Engineer: The target is the flagellar biosynthesis repressor FlbT from Alphaproteobacteria: MQIHLKRGEKIYLNGAVVRVDRRTSLEFLNDVDFLLENHVIQAEEANTPLKQLYFVVQTMLIDPANSGITLELFKHLLCRTSDALDSRELLTALEGASRKVSEGRYFDALRLLRGAFGLEKQLMEARGANEGMAS

The starting design is a 67-residue minibinder: PSPRERALQRLGLFPRGPLFDEFQRLSMEEVRGGGESEEERRARRARRARLADRIMDEIVREQAEAQ

The predicted pose of the binder on its target:
Amino acid sequence: MQIHLKRGEKIYLNGAVVRVDRRTSLEFLNDVDFLLENHVIQAEEANTPLKQLYFVVQTMLIDPANSGITLELFKHLLCRTSDALDSRELLTALEGASRKVSEGRYFDALRLLRGAFGLEKQLMEARGANEGMAS
Amino acid sequence: PSPRERALQRLGLFPRGPLFDEFQRLSMEEVRGGGESEEERRARRARRARLADRIMDEIVREQAEAQ
Repeated sequence: MQIHLKRGEKIYLNGAVVRVDRRTSLEFLNDVDFLLENHVIQAEEANTPLKQLYFVVQTMLIDPANSGITLELFKHLLCRTSDALDSRELLTALEGASRKVSEGRYFDALRLLRGAFGLEKQLMEARGANEGMAS
Repeated sequence: PSPRERALQRLGLFPRGPLFDEFQRLSMEEVRGGGESEEERRARRARRARLADRIMDEIVREQAEAQ
């Protein structure tokens, strides 16, 4: 896998925070658990169920030595989110992300959650429209 | 937050309150990185971990009270 970093851009891997001082390309020759700075969500952005789960998983990736404690919080939040959702596609993404988190593959879990943000937004907009029409 | 954001937050399972706000703040310090000693970083990580435990204790207590 090849990664391109802009000057001053950060990458998070194996508990390290790395910043490049010029445009750089990295090639990972095997699977690695990493996060690019432009895929980090801010605390203020974690305002939907899937984004809250994303936020928790990204913290586990950034500090993997302490991920065990945060895993229980993740499992609890995942269960409550799953119980509140009817979308088969969202539930499939959540189950996949849960499996990846259990395997310690946080990058893959983040990808599955991020891939589902658009559908979550669509469902929340549709629910809001239906609620407005019901009055 | 907007009314739609509040409705989405009701679907979300993060407890709102001082413990969660501090957990998020410390988590964003991990994102920032740099400009600190290894001992300072280790201490922050330990404090964040203890907050996660306290948040779980609060969730368990709230679930027990709801029965």

Where does it sit?

Analyst: Across a mostly helical surface. Binder helix 1 lies against the target's T48, P49 and M124, and the following loop against Q52, L77 and R80. Helix 2 covers target F55 and reaches the strand residues K10 and Y12, while helix 3 runs from target D63 to H76. All structures and outcomes here are computed, not measured.

Engineer: Binder I59, in helix 3, rests against target H76. Does I59F compromise recognition?

Analyst: No, predicted recognition is about the same. The ring also reaches target L73 and L77, but the extra contact brings no evident benefit. The starting design remains the current lead.

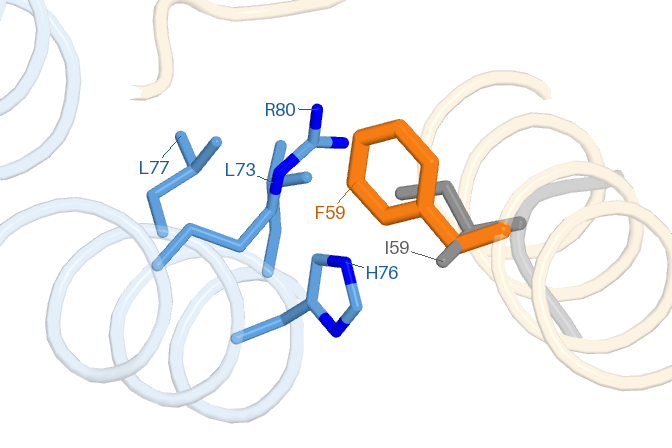
I59F, with the old side chain in gray, the new one in orange, and target L73, H76, L77 and R80 in blue. Throughout, dashed lines are the polar contacts of just the one model drawn; the description keeps to bonds found in a majority of the models.

Engineer: Binder R45, in helix 3, forms a salt bridge with target D63 and a hydrogen bond to the G15 backbone. How does R45E affect recognition?

Analyst: Predicted recognition suffers greatly, and no reliable binding arrangement emerges. The reversed charge probably turns attraction to D63 into repulsion, and glutamate cannot donate that hydrogen bond. R45 stays.

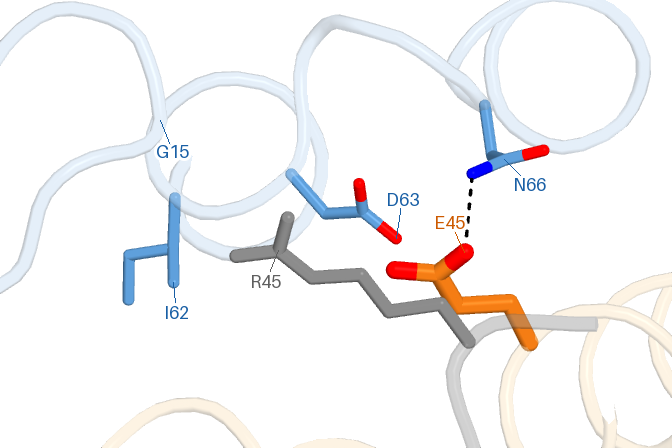
R45E beside target G15, I62, D63 and N66.

Engineer: Binder L13, in the first loop, touches target R80. What's the likely effect of L13P?

Analyst: Likely no real change in predicted binding. Proline only grazes target Q52, which suggests that leucine's contact with R80 is dispensable. The substitution is not kept.

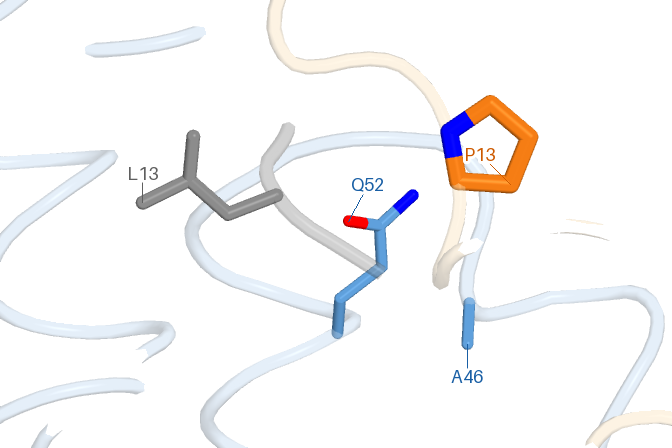
L13P near target A46 and Q52, with the old binder laid onto the new pose.

Engineer: Binder L8, in helix 1, meets target T48 and M124. In the loop, L13 meets target R80, and F14 meets Q52, V56 and L77. Do L8R, L13V and F14L together compromise recognition?

Analyst: No, modelled recognition is essentially unaffected. R8 brushes target N47, and V13 brushes P49, Q52 and R80. L14 touches target Q52 and L77, with a backbone hydrogen bond to Q52. Gains and losses may cancel, but this trial cannot separate them. The current lead is unchanged.

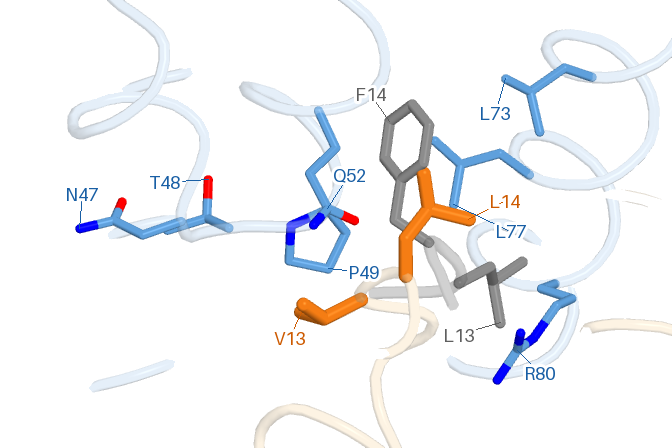
F14L and L13V among target N47, P49, Q52, L77 and R80.

Engineer: Binder V31, in helix 2, sits against target V40, and its backbone hydrogen-bonds to Y12. I wonder what V31I does to recognition.

Analyst: It looks essentially the same in the predictions. Isoleucine keeps both interactions and adds packing against target Y12 and I62, so an extra methyl group seems to fit without helping. V31 stays.

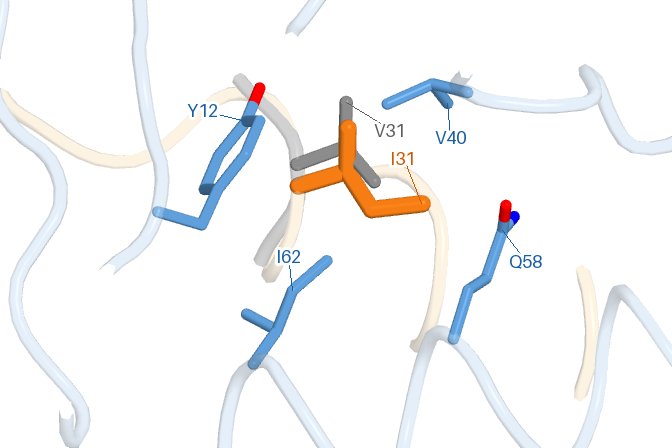
V31I beside target Y12, V40, Q58 and I62.

Engineer: Binder G34, in the loop after helix 2, has no consistent contact with the target. What's the likely effect of G34E?

Analyst: A predicted gain in binding. Glutamate forms salt bridges with target K10 and R19, and elsewhere binder A49 picks up target N66. Pairing an acid with those basic strand residues probably explains the gain. This becomes the current lead.

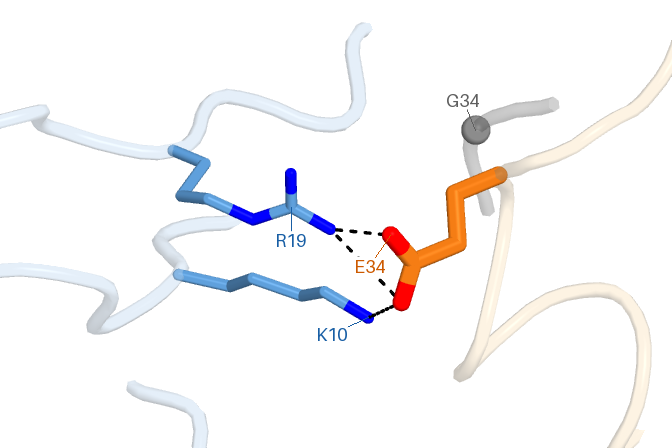
G34E with target K10 and R19.

Engineer: In this lead, binder L13 lies against target P49. Does L13N compromise recognition?

Analyst: Yes, predicted recognition is compromised. Asparagine finds no lasting partner, although binder L11 gains contact with P49. Since proline was tolerated, as was valine in a combination, the position may prefer a nonpolar side chain. L13 stays.

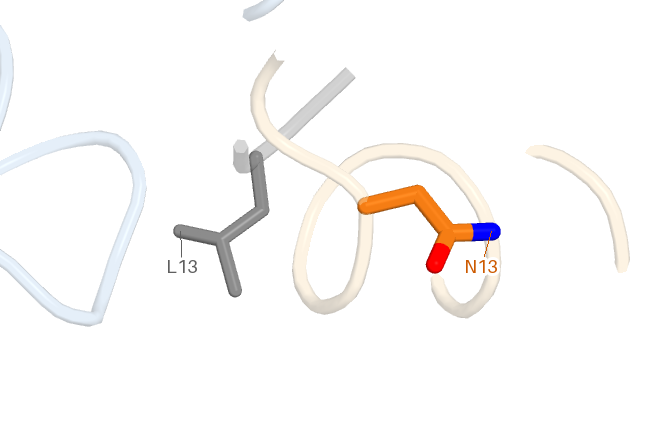
L13N, with the old binder laid onto the new pose and no target residue close enough to draw.

Engineer: Binder M28, in helix 2, covers target Q42, A43 and F55. How does recognition respond to M28E?

Analyst: It is predicted to suffer. Glutamate holds none of those contacts, and the binder sits differently. A charged group is probably a poor replacement for flexible, nonpolar methionine beside an aromatic ring. M28 stays.

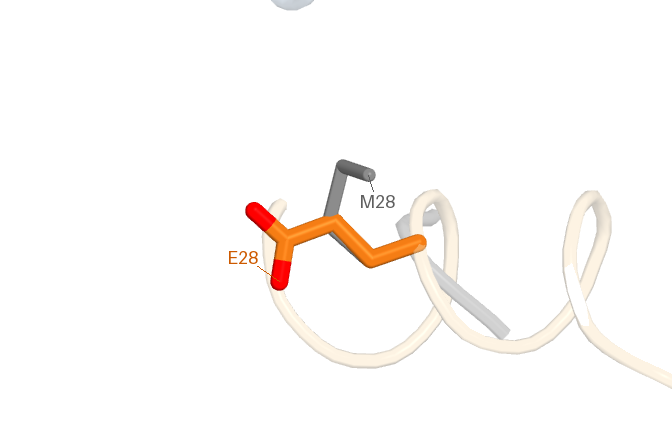
M28E, with the old binder laid onto the new pose and no target residue near enough to show.

Engineer: Binder P15, in the first loop, only skims target L77. What's the likely effect of P15Q?

Analyst: Binding is expected to improve. Q15 rests against L77, hydrogen-bonds to target R80 and makes a backbone hydrogen bond to Q52. Binder R48 also regains a salt bridge with target D63. Unlike proline, glutamine offers a backbone NH and a polar side chain, which plausibly anchor the loop. P15Q joins the current lead.

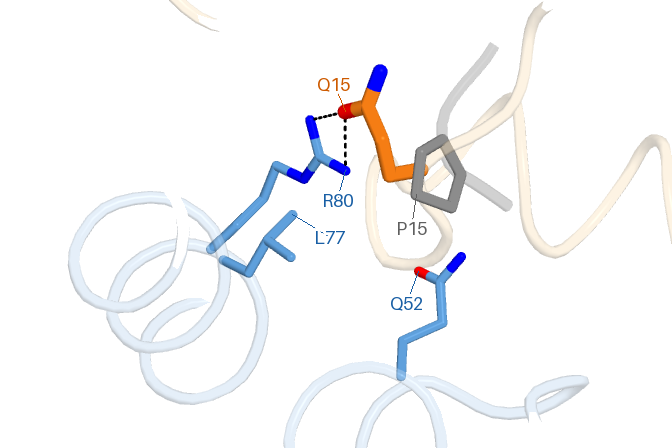
P15Q with target Q52, L77 and R80.

Engineer: In the same loop, the backbone of binder G12 now hydrogen-bonds to target R80. Does G12Y compromise recognition?

Analyst: Yes, predicted recognition falls sharply, and the binder cannot be placed with confidence. The loop may need glycine's backbone freedom, or may lack room for a ring. G12 stays.

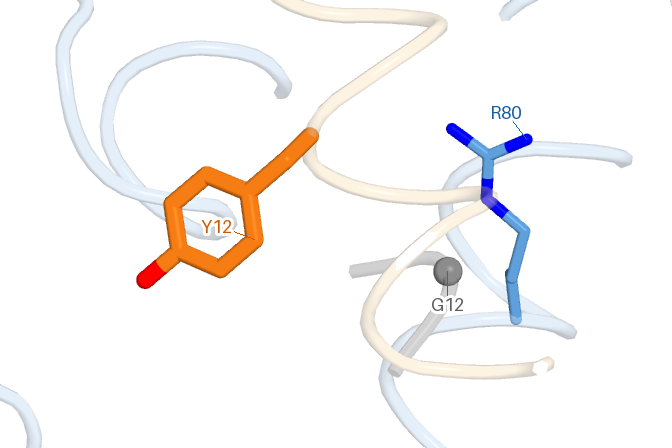
G12Y near target R80, with the variant laid onto the earlier design's pose.

Engineer: Binder F14 now lies against target N47 and T48. I wonder how F14L alone affects recognition.

Analyst: Predicted recognition improves. Leucine keeps those neighbours and adds target P49 and Q52, while binder F23 gains target F55. The smaller side chain seems to fit this corner better. Its earlier, neutral trial involved other substitutions and a different lead, either of which could have hidden the benefit. F14L is carried forward.

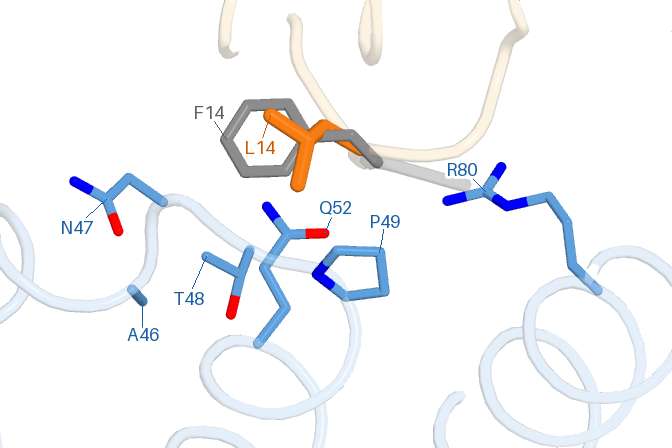
F14L among target N47, T48, P49 and Q52.

Engineer: Binder Q15 engages target Q52, L77 and R80, and binder V31 engages Y12 and V40. A49, in helix 3, touches target N66 and I69. What's the likely effect of combining Q15L, V31W and A49T?

Analyst: A large predicted loss in binding, with no dependable pose. Leucine cannot make glutamine's side-chain hydrogen bonds, and tryptophan may be too bulky, but no single substitution can be blamed. None is kept.

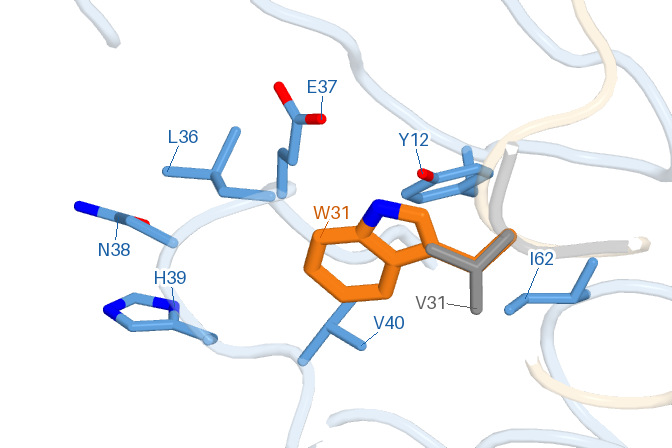
V31W near target Y12, V40 and I62, with the variant laid onto the earlier design's pose.

Engineer: Binder S27, in helix 2, touches target F55. Does S27W compromise recognition?

Analyst: Yes, severely, according to the predictions, which give no trustworthy placement. The helix probably runs too close to the target here to accommodate an indole ring. S27 stays in the current lead.

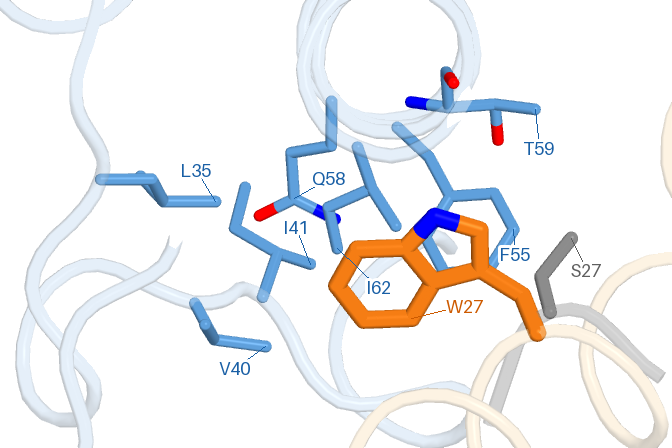
S27W among target V40, I41, F55, Q58, T59 and I62.

Engineer: Binder P3, in helix 1, has no regular target partner. Binder G12 bonds to target R80, and binder V31 meets Y12 and V40. How do P3A, G12S and V31E together affect recognition?

Analyst: Modelled recognition suffers greatly, and the binder's position becomes uncertain. Losing the loop glycine or putting a charge beside target V40 could each be responsible, and P3A is not tested separately. All are set aside.

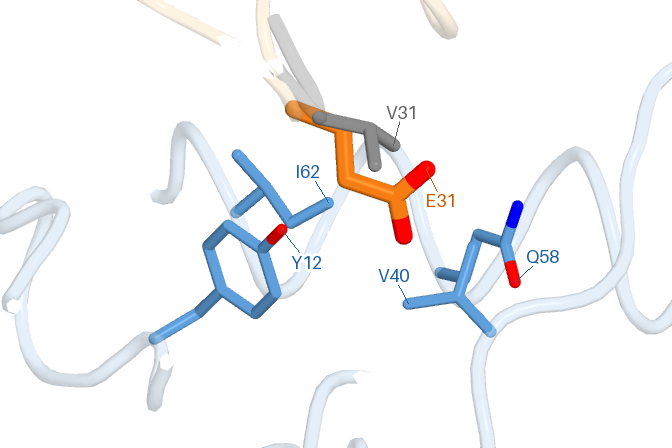
V31E near target Y12, V40, Q58 and I62, with the variant laid onto the earlier design's pose.

Engineer: Binder I55, in helix 3, leans on target L73. What's the likely effect of I55V?

Analyst: Likely a loss in computed binding. Valine scarcely reaches L73. Binder F23 trades target F55 and T59 for L73, and binder A52 loses target T70. Removing a methyl group appears to unsettle the surrounding packing, so I55 stays.

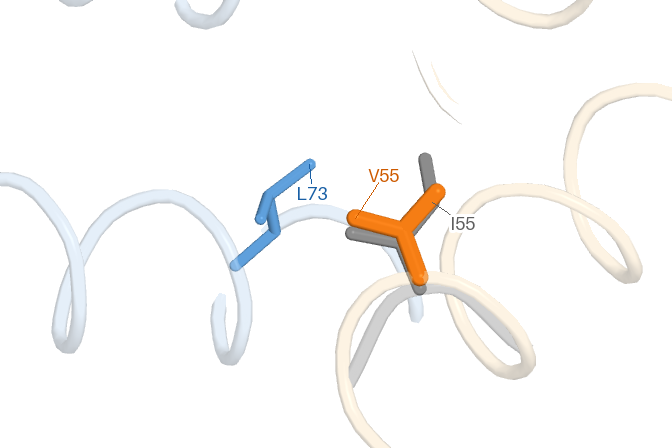
I55V beside target L73.

Engineer: Binder Q24, in helix 2, contacts target A43 and F55. Does Q24Y compromise recognition?

Analyst: Yes, recognition is predicted to weaken. Tyrosine keeps both and adds target A46, but the binder shifts. Its L8 gains target L85, and its Q9 touches M124 and hydrogen-bonds to that residue's backbone. Meanwhile binder R4, G12 and L13 lose target M124, R80 and A84, respectively. Accommodating the ring may cost more elsewhere than it gains locally. Q24 stays.

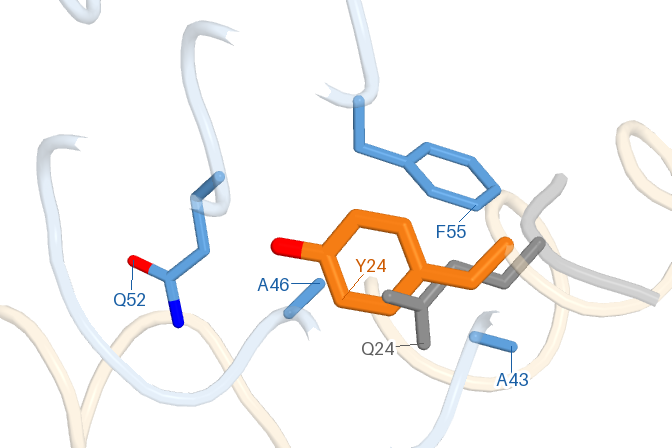
Q24Y with target A43, A46, Q52 and F55.

Engineer: Binder S27 touches target F55. In helix 3, A52 touches target T70, and M56 spans E72, L73 and H76. I wonder what S27T, A52I and M56V together do to recognition.

Analyst: Predicted recognition improves. T27 keeps F55 and adds packing and a hydrogen bond with target T59. I52 spans target I69, T70 and L73, while V56 keeps E72 and L73 but gives up H76. Binder F23 gains target V56 and L73, binder R45 bonds to the target's I62 backbone, and binder I55 loses L73. The branched side chains may fit this helical surface more snugly, though the credit belongs to the set. This becomes the current lead.

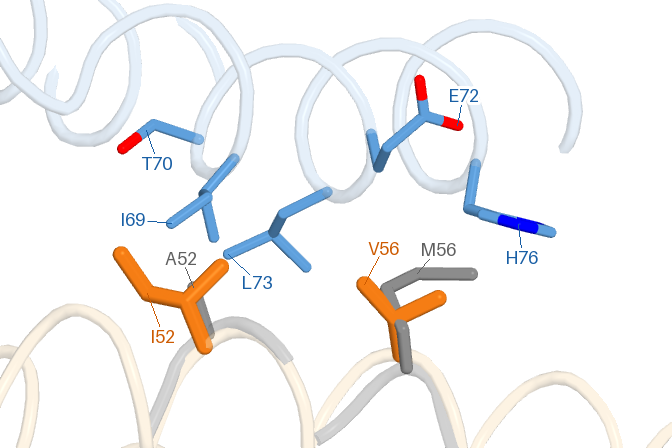
M56V and A52I against target I69, T70, E72, L73 and H76.

Engineer: Binder V31 still touches target V40 and bonds through its backbone to Y12. What's the likely effect of V31E alone?

Analyst: A large loss in predicted binding, with no convincing pose. This largely nonpolar spot accepts valine or isoleucine but probably cannot compensate a carboxylate for losing water. V31E could therefore account for the loss in its earlier combination, though that does not clear P3A or G12S. V31 stays.

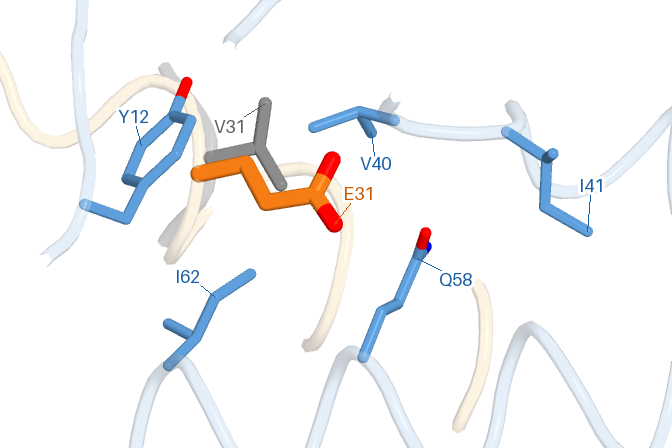
V31E near target Y12, V40, I41 and I62, with the variant laid onto the earlier design's pose.

Engineer: Which design ranks best overall?

Analyst: The one carrying F14L, P15Q, S27T, G34E, A52I and M56V. It ranks far above the start, and its interface is predicted with confidence. Its sequence is: PSPRERALQRLGLLQRGPLFDEFQRLTMEEVRGEGESEEERRARRARRARLIDRIVDEIVREQAEAQ

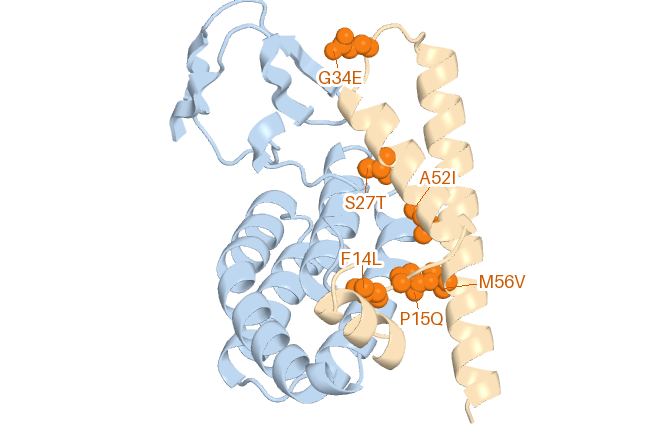
The whole final complex, with the target pale blue, the binder pale orange and the side chains that differ from the start as orange spheres.

Engineer: What does this target want from a binder?

Analyst: The predictions favor a closely fitted, mostly nonpolar centre. Binder F23, Q24, T27 and M28 gather around target F55, binder V31 meets V40, and binder I52 and V56 cover L73, with isoleucine preferred to valine at position 55. In the binder's first loop, they favor glycine at 12, a nonpolar residue at 13, leucine at 14 and a hydrogen-bonding glutamine at 15. They also favor complementary charges, with binder E34 facing target K10 and R19, and binder R45 and R48 facing D63.

They disfavor acids at binder positions 28, 31 and 45, asparagine at 13, and large aromatic rings at 12, 24 and 27. Extra contact alone, as at 31 and 59, brings no predicted gain.